# Antibody Fv variants against the ribonuclease D HRDC domain

The target is the HRDC domain of ribonuclease D from Gluconacetobacter diazotrophicus.

Target sequence: NRRMLGVLRAITAWREREAQRVNVPRQRLLKDESLLEIAATAPADVDALARIRGVSRGFAEGKSGTGILEAVAAARALPDGA

Starting Fv (VH and VL, each numbered sequentially): VH: QVQLQESGPGLVKPSETLSLTCTVSGFSVSYWAWHWVRQAPGKGLEWLGVILLSGSTTYNTPFTSRLTISVDTSKNQFSLKLSSVTAADTAVYYCARYTEDDEMHWGQGTLVTVSS VL: EIVLTQSPDFQSVTPKEKVTITCRASQSVSNGLHWYQQKPDQSPKLLIKHASELVSGIPSRFSGSGSGTDFTLTINSLEAEDAATYYCQQQLTYPLTFGQGTKLEIK

Modelled complex:
């Protein structure tokens, strides 16, 4: 739906920026399969994020996980249906 | 390389506040979440809580009224305060974090004895 | 809270024997279960992560299996240095919890 696409766009943009910042391939940082699951489930906290396949507890608790959760929260605030 | 070292008094009187500090070397305390775990003599491991980058904390249920975890970025440290201690709080206290490989890395631990 | 129950609490074993330790979770933790070894006066040492992934530098005689609620740590041919207390730990959700421990001693 539109909310899921909004989440997907936001976390994809985050991954591109972060991959360039730390100079690693984007799939090494976070795989496409994990991005799609994050968009579909829209995790609200560290526990929910850490349950995503390919997401470690350490990643979820760190700067990367914080950035993803902020992006998910922002996308969840968007009106549904437009 | 990230190194974690606990410090604080080894003896605390009952009803007082237990206060420990974990000094982080090789990494900024501001970029990771930090955990405290303890182990009473002869007993198992008990997770106490975590502080996230946002400053949000989650504490294990028995400790929600007595435990405070905080960060001091100027000293690159994080801390534990446990109020109203009893003999049951005698334990080795460990600071810890998860690595990117999903491994919990631990300090060497410090024994705190609660006794009169 | 997810309660982890280990079995046995204590086992006296002969070198070269196969040792099996179990951990049962009160609700599913998927593969979010780690195994630790702890020797006296030392911090815990991670052996197995995610139920079955052997950590780099850990001898291949250690292995883990299971998913969901039932997990097993196996030491295929026990060595004297393996005398220690072993803990399972779930890392799926806060509060993070540990099993009560299994102490292995050498006969």
């Amino acid at each position: 739906n539109r909310r899921m696409l909004g989440v997907l766009r936001a976390i994809t943009a985050w991954r591109e920026r972060e991959a360039q910042r730390v100079n690693v391939p984007r799939q090494r940082l976070l795989k496409d399969e994990s991005l799609l699951e994050i968009a579909a489930t829209a995790p609200a906290d560290v526990d929910a994020l850490a349950r995503i396949r390919g997401v470690s507890r350490g990643f979820a608790e760190g700067k990367s996980g914080t950035g993803i959760l902020e992006a998910v929260a922002a996308a969840r605030a968007l009106p549904d249906g437009a | 390389q990230v190194q974690l070292q606990e410090s604080g008094p080894g003896l605390v009187k009952p009803s007082e506040t237990l206060s420990l500090t974990c000094t982080v070397s090789g990494f900024s305390v501001s970029y990771w979440a930090w955990h405290w775990v303890r182990q009473a003599p002869g007993k198992g491991l008990e997770w106490l809580g975590v502080i996230l980058l946002s400053g949000s904390t989650t504490y294990n249920t028995p400790f929600t009224s007595r435990l405070t975890i905080s960060v001091d970025t100027s000293k690159n440290q994080f801390s534990l305060k446990l109020s109203s201690v009893t003999a049951a709080d005698t334990a080795v206290y460990y600071c810890a974090r998860y690595t990117e490989d999903d491994e919990m890395h631990w300090g060497q631990g410090t024994l705190v004895t609660v006794s009169s | 809270e997810i309660v982890l129950t280990q079995s046995p609490d204590f086992q006296s074993v002969t070198p070269k024997e196969k040792v099996t330790i179990t951990c049962r979770a009160s609700q599913s933790v998927s593969n979010g279960l780690h195994w630790y070894q702890q020797k006296p006066d030392q911090s815990p040492k991670l052996l197995i992560k995610h139920a079955s992934e052997l950590v780099s530098g850990i001898p291949s005689r250690f292995s883990g299996s299971g998913s969901g609620t039932d997990f097993t740590l196996t030491i295929n041919s026990l060595e004297a240095e393996d005398a220690a207390t072993y803990y399972c730990q779930q890392q799926l959700t806060y509060p993070l919890t540990f099993g009560q421990g299994t102490k292995l001693e050498i006969k």

Every binding outcome here rests on an assessment of predicted structures, so structures and outcomes alike are computed, not measured.

## 1. VH Leu52→Lys

VH Leu52, in CDR-H2, rests against Val46 on a target helix. Judged against the starting design, the first reference, Leu52→Lys confers diminished predicted binding.

The lysine only grazes Val46, and packing is also lost between VH Trp32 and target Gly58 and between VH Leu53 and target Lys63. A charged side chain is probably a poor partner for the nonpolar valine. Leucine stays.

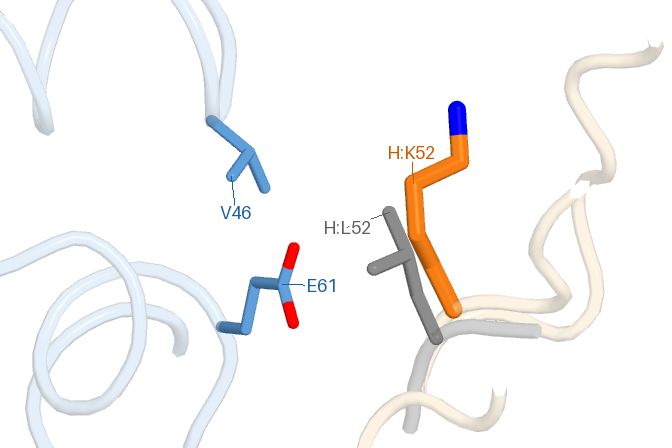
VH Leu52→Lys beside target Val46 and Glu61, with the old side chain gray, the new one orange and target residues blue. Each close-up shows one of several predicted models, with close polar atoms joined by dashes; the text follows the consensus of the predictions, so the two can differ.

## 2. VH Trp32→His, VL Gly32→Tyr, VL Leu92→Tyr

VH Trp32 (CDR-H1) lies against target Gly58 and Gly62, while VL Gly32 (CDR-L1) has no lasting contact. VL Leu92 (CDR-L3) touches target Arg51 and hydrogen-bonds through its backbone to target Arg57. With these mutations in place, predicted binding is stronger than for the reference, and all three are carried forward.

Both tyrosines pack against Arg51. VL Tyr32 also hydrogen-bonds to that arginine's backbone, and the backbone of VL Tyr92 bonds to Arg51 in place of Arg57. VH His32 merely brushes target Glu61, and VH Asp102 stops packing against Arg57. Aromatic rings suit arginine's flat, charged end, which may explain the gain, though no mutation is tested alone.

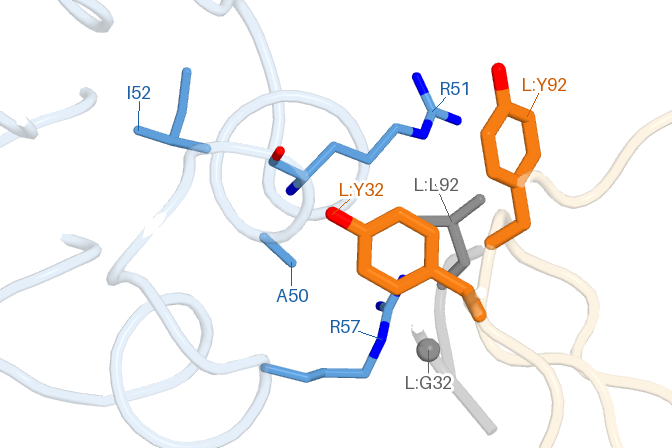
VL Leu92→Tyr and VL Gly32→Tyr with target Ala50, Arg51, Ile52 and Arg57.

## 3. VH Ala33→Gly, VL Thr93→Gly

VH Ala33 (CDR-H1) sits against target Glu61, and VL Thr93 (CDR-L3) hydrogen-bonds to target Asp47. The double mutant is predicted to be affinity-enhancing and becomes the reference.

VH Gly33 makes a backbone-to-backbone hydrogen bond with Glu61, and VH His35 and VH Leu52 now pack against that glutamate. VL Gly93 has only faint contacts. Removing the alanine's methyl may let Glu61 settle closer to VH, but the two mutations cannot be separated.

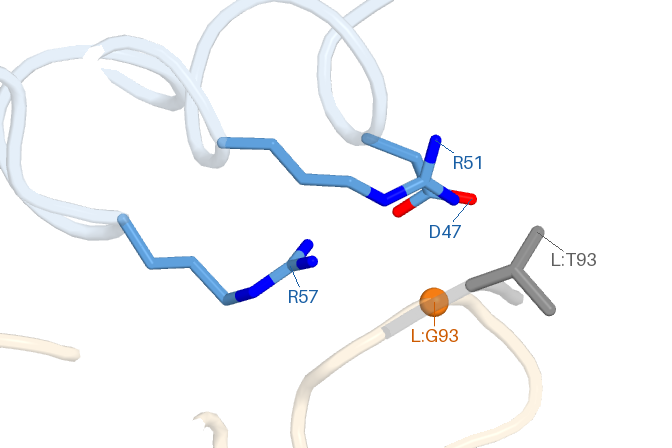
VL Thr93→Gly with target Asp47, Arg51 and Arg57.

## 4. VH Leu53→Val, VL Tyr32→Gly

VH Leu53 (CDR-H2) contacts target Gly62 and Lys63, and VL Tyr32 holds target Arg51. The prediction for this pair is a probable wash, so the reference stands.

The valine keeps both contacts and adds target Thr66, while the glycine gives up Arg51. A gain may offset a loss, or neither change may matter much.

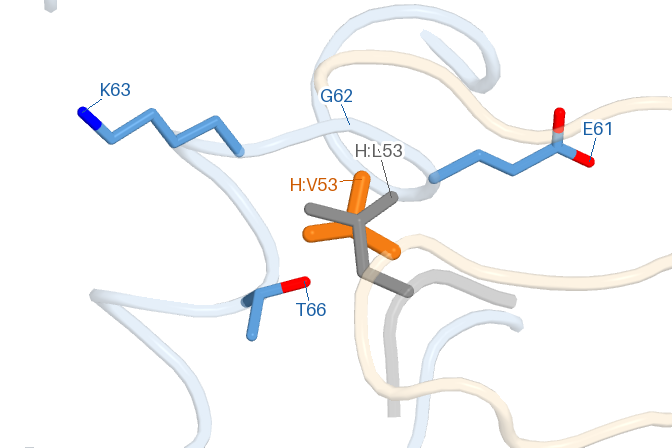
VH Leu53→Val with target Glu61, Gly62, Lys63 and Thr66.

## 5. VH Thr99→Asp, VH Glu100→Asp, VL Gln91→Ser

In CDR-H3, VH Thr99 skims target Ser56 and Gly58, while VH Glu100 bonds through its backbone to Ser56 and leans on target Phe59. VL Gln91 (CDR-L3) packs against target Arg57 and bonds to it through its backbone. Versus the reference, this variant is predicted to be about as good a binder, and it is not kept.

Both backbone bonds survive, though the shorter side chains lose the packing against Phe59 and Arg57. VH Asp99 remains peripheral. The lost packing seems to count for little.

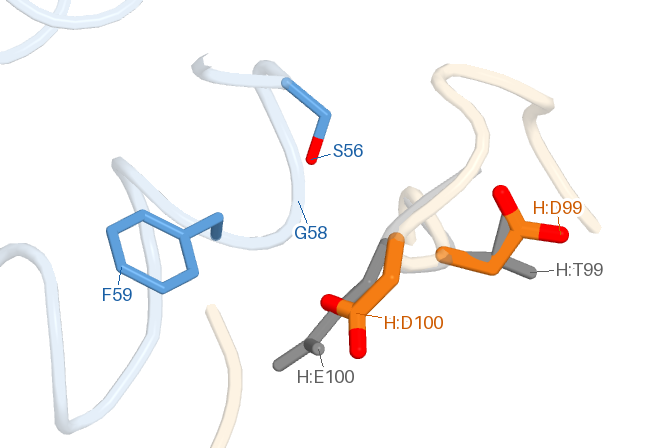
VH Glu100→Asp and VH Thr99→Asp with target Ser56, Gly58 and Phe59.

## 6. VH Gly33→Tyr, VH His35→Thr, VH Leu53→His

VH Gly33 and VH His35, both in CDR-H1, hydrogen-bond to target Glu61, and VH Leu53 covers target Gly62 and Lys63. Judged against the reference, these mutations confer greatly diminished predicted binding and are dropped.

The Fv can no longer be placed reliably on the target, so its contacts cannot be read. Tyrosine may crowd Glu61 and threonine may be too short to reach it, but any of the three could contribute.

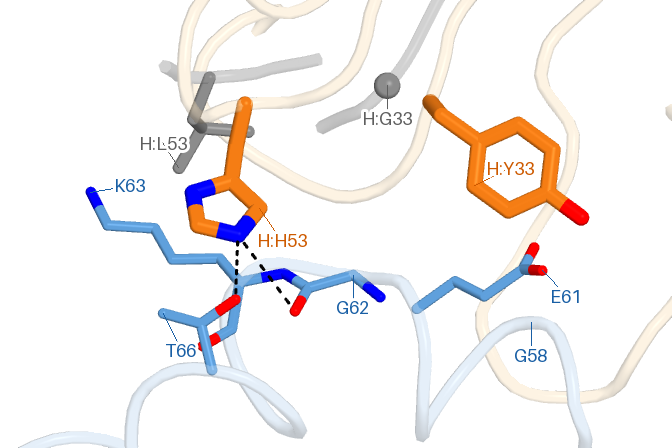
VH Leu53→His and VH Gly33→Tyr with target Glu61, Gly62 and Lys63, the old binder laid onto the new pose.

## 7. VH Gly33→Thr, VH Asp102→Ala, VL Tyr32→Asp

VH Gly33 bonds to the backbone of target Glu61. VH Asp102 (CDR-H3) touches target Ser56 and bonds to the backbone of target Arg57, while VL Tyr32 engages target Arg51. With these mutations in place, modelled binding is far weaker than for the reference, which is retained.

VH Thr33 packs against and bonds to Glu61, but VH His35 and VH Leu52 lose their packing there. VH Ala102 loses the Arg57 bond, VL Asp32 leaves Arg51, and VH Tyr31 loses its backbone bond to target Lys63. New bonds, from VH Glu100 to the Lys63 backbone and from VL Ser30 to target Arg53, suggest a shifted pose that fails to compensate. No single mutation can be blamed.

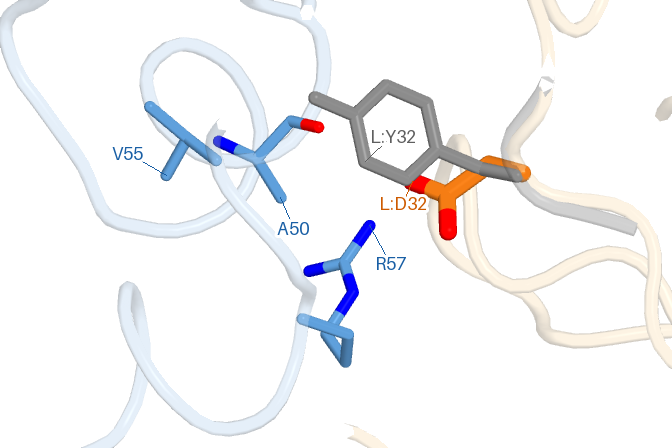
VL Tyr32→Asp with target Ala50, Val55 and Arg57, the old binder superimposed on the new pose.

## 8. VH Leu53→Ala

VH Leu53 still lies across target Gly62, a loop residue, and the helical Lys63 beside it. The alanine mutant is computed to be affinity-enhancing and becomes the reference.

VH Ala53 keeps the Gly62 contact and forms a backbone-to-backbone bond with target Glu61. Its neighbor VH Ser54 gains packing and a backbone bond with target Thr66. VH Gly33 loses its Glu61 bond, and VH Glu100 no longer rests on target Phe59. The smaller side chain probably lets the CDR-H2 backbone approach the target more closely.

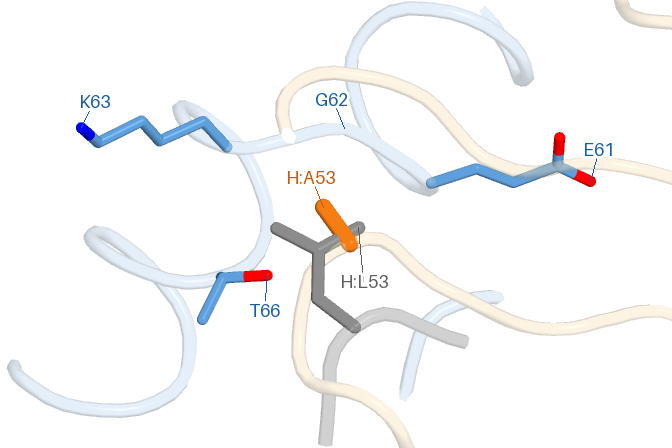
VH Leu53→Ala with target Glu61, Gly62, Lys63 and Thr66.

## 9. VH Gly33→Arg

VH Gly33 now makes only glancing contact with target Glu61 and Gly62. The prediction for Gly33→Arg is a probable impairment, and a large one. Glycine stays.

No dependable binding pose emerges. This single mutation shows that a position with little contact can still be tightly constrained. There is probably no room for arginine, even though its charge complements Glu61.

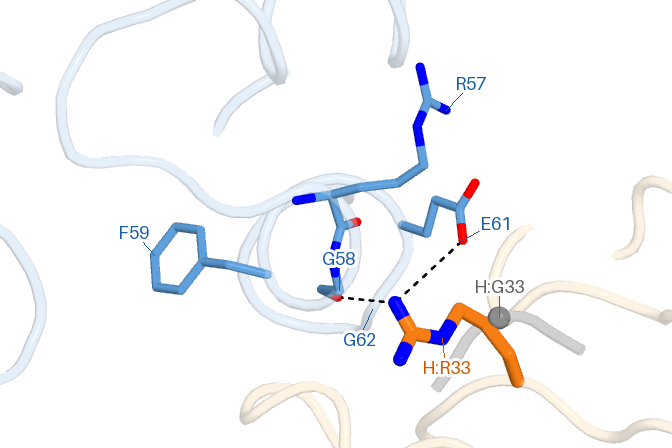
VH Gly33→Arg with target Arg57, Gly58, Phe59, Glu61 and Gly62.

## 10. VH Ser54→His, VH Glu100→Gln

VH Ser54 packs against and bonds to target Thr66, and the VH Glu100 backbone bonds to target Ser56. Versus the reference, this variant is expected to bind about equally well, and it is set aside.

VH His54 contacts target Thr66 and Glu70 but loses the hydrogen bond. VH Gln100 keeps the Ser56 bond, packs against target Phe59 and bonds to its backbone. VH Leu52 also reaches Thr66, and VH Ala53 reaches target Lys63. The contacts do not clearly explain why these additions bring no gain.

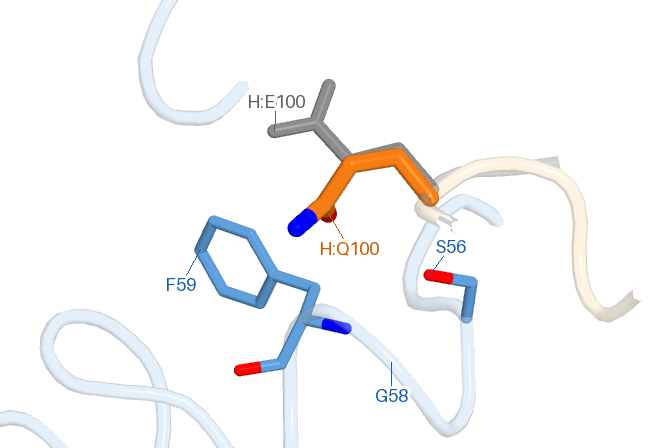
VH Glu100→Gln with target Ser56, Gly58 and Phe59.

## 11. VH Ser28→Ile, VH Tyr31→Asp, VL Gln91→Ser

In CDR-H1, VH Ser28 has no stable contact, while VH Tyr31 lies against target Lys63 and shares a backbone-to-backbone bond with it. The VL Gln91 backbone bonds to target Arg57. Judged against the reference, these mutations confer essentially no change in predicted binding, and none is kept.

Both backbone bonds persist, and VH Ile28 stays off the target. The Lys63 packing is lost, while VH Glu100 gains packing and a bond with target Phe59. VH 31 and VL 91 probably tolerate change because their bonds use the main chain.

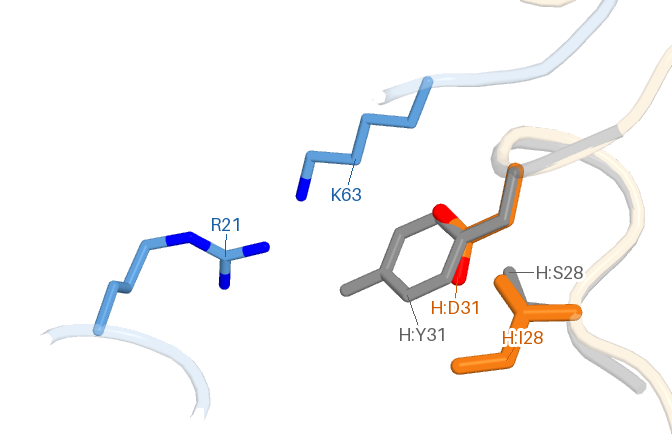
VH Tyr31→Asp and VH Ser28→Ile with target Arg21 and Lys63.

## 12. VL Gln91→Ser, VL Tyr92→Phe

VL Gln91 bonds through its backbone to target Arg57. VL Tyr92 does the same with target Arg51 and also packs against it. With both mutations in place, computed binding is about the same as for the reference, which stands.

All these contacts remain, and VH Glu100 adds a bond to the backbone of target Phe59. Phenylalanine keeps the ring against Arg51, so the tyrosine hydroxyl appears dispensable.

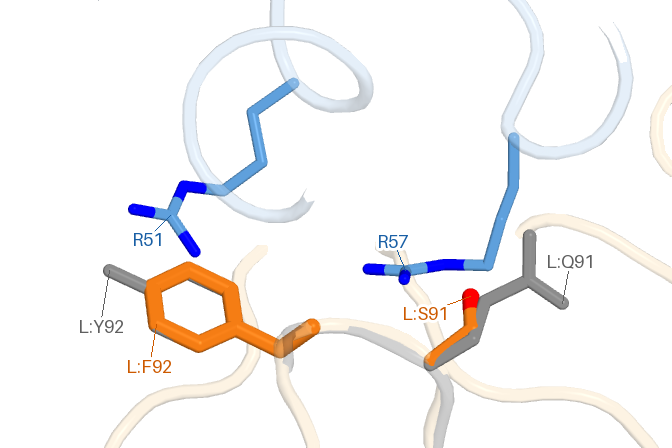
VL Tyr92→Phe and VL Gln91→Ser with target Arg51 and Arg57.

## 13. VH His32→Arg, VH Gly33→Arg, VH Glu100→Thr

VH His32 and VH Gly33 lightly touch target Glu61 and Gly62, and the VH Glu100 backbone bonds to target Ser56. The triple mutant is predicted to be strongly affinity-reducing and is discarded.

Its pose is too uncertain to interpret. Gly33→Arg has a similar effect alone in variant 9 and is probably enough to explain the result.

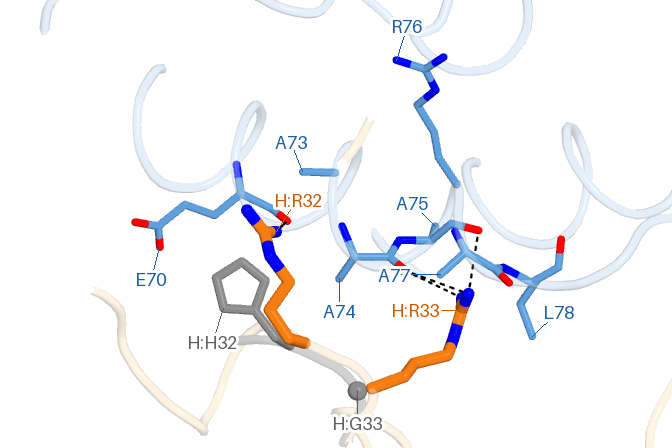
VH Gly33→Arg and VH His32→Arg with target Glu70 and Ala73 through Leu78, the old binder overlaid on the new pose.

## 14. VH His32→Arg

VH His32 sits at the edge of target Glu61 and Gly62. On its own, His32→Arg is modelled as a probable wash, and histidine stays.

The arginine packs against target Gly58 and bonds to its backbone. VH Ala53 gains contact with target Lys63, while VH Glu100 loses its bond to target Ser56. VH 32 apparently has room for a long side chain, which again points to VH 33 as the problem in variant 13.

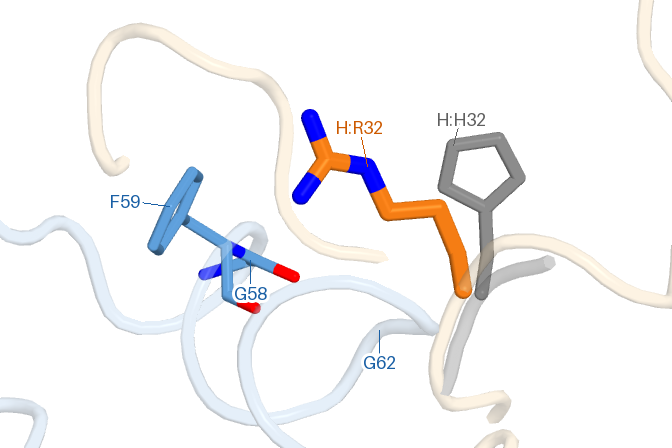
VH His32→Arg with target Gly58, Phe59 and Gly62.

## 15. VH Tyr98→Ser, VL Gln91→Tyr

VH Tyr98 (CDR-H3) presses against target Arg57, to which the VL Gln91 backbone bonds. Versus the reference, this variant is predicted to be a comparable binder, and it is not carried forward.

VH Ser98 scarcely reaches the target, and VL Tyr91 keeps the backbone bond. VL Tyr94 loses its bond to Arg57, but VL Leu96 now packs there, and VH Thr99 gains a backbone-to-backbone bond with target Gly58. These changes may roughly cancel.

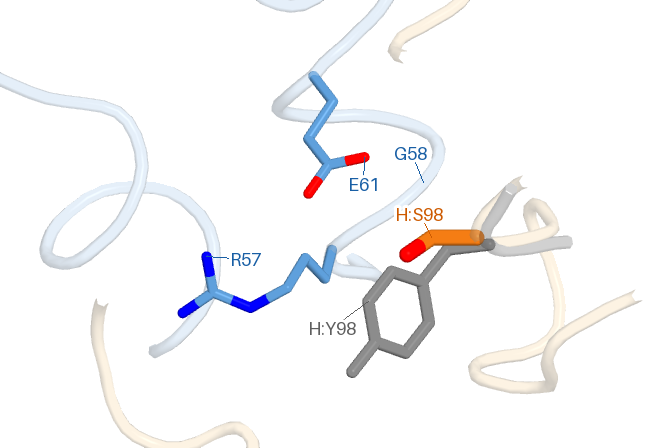
VH Tyr98→Ser with target Arg57, Gly58 and Glu61.

## Final design and what the target favors

Variant 8 is the best overall, with a confidently modelled interface and far stronger predicted binding than the start. It carries Trp32→His, Ala33→Gly and Leu53→Ala in VH, and Gly32→Tyr, Leu92→Tyr and Thr93→Gly in VL.

Final sequence: VH: QVQLQESGPGLVKPSETLSLTCTVSGFSVSYHGWHWVRQAPGKGLEWLGVILASGSTTYNTPFTSRLTISVDTSKNQFSLKLSSVTAADTAVYYCARYTEDDEMHWGQGTLVTVSS VL: EIVLTQSPDFQSVTPKEKVTITCRASQSVSNYLHWYQQKPDQSPKLLIKHASELVSGIPSRFSGSGSGTDFTLTINSLEAEDAATYYCQQQYGYPLTFGQGTKLEIK

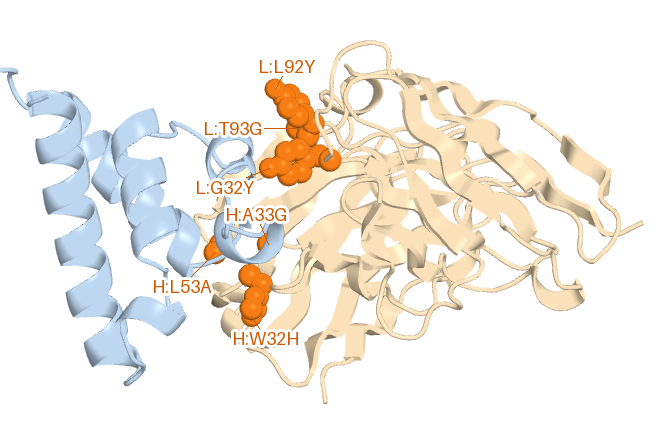
The final complex, with the target pale blue, the binder pale orange and side chains that differ from the start as orange spheres.

Around target Glu61 and Gly62, the predictions favor small residues: glycine at VH 33 and alanine at VH 53. Alongside them, VH His35 supplies a polar partner for Glu61, and nonpolar VH Leu52 covers target Val46. At target Arg51 they favor aromatic rings, with tyrosine or phenylalanine at VL 92 and, less certainly, tyrosine at VL 32.

VL Tyr94, never mutated, spans target Val46, Asp47, Arg57 and Glu61. VH Asp102 and VH Tyr98 also hold Arg57, although the tyrosine can be lost when VL 91 becomes tyrosine. VH 31, 54 and 100 and VL 91 bond through their backbones and accept other side chains.

The predictions argue against bulk at VH 33 above all, and against lysine at VH 52. They also suggest caution in replacing VH His35 or VH Asp102, which change only in combinations that fare far worse.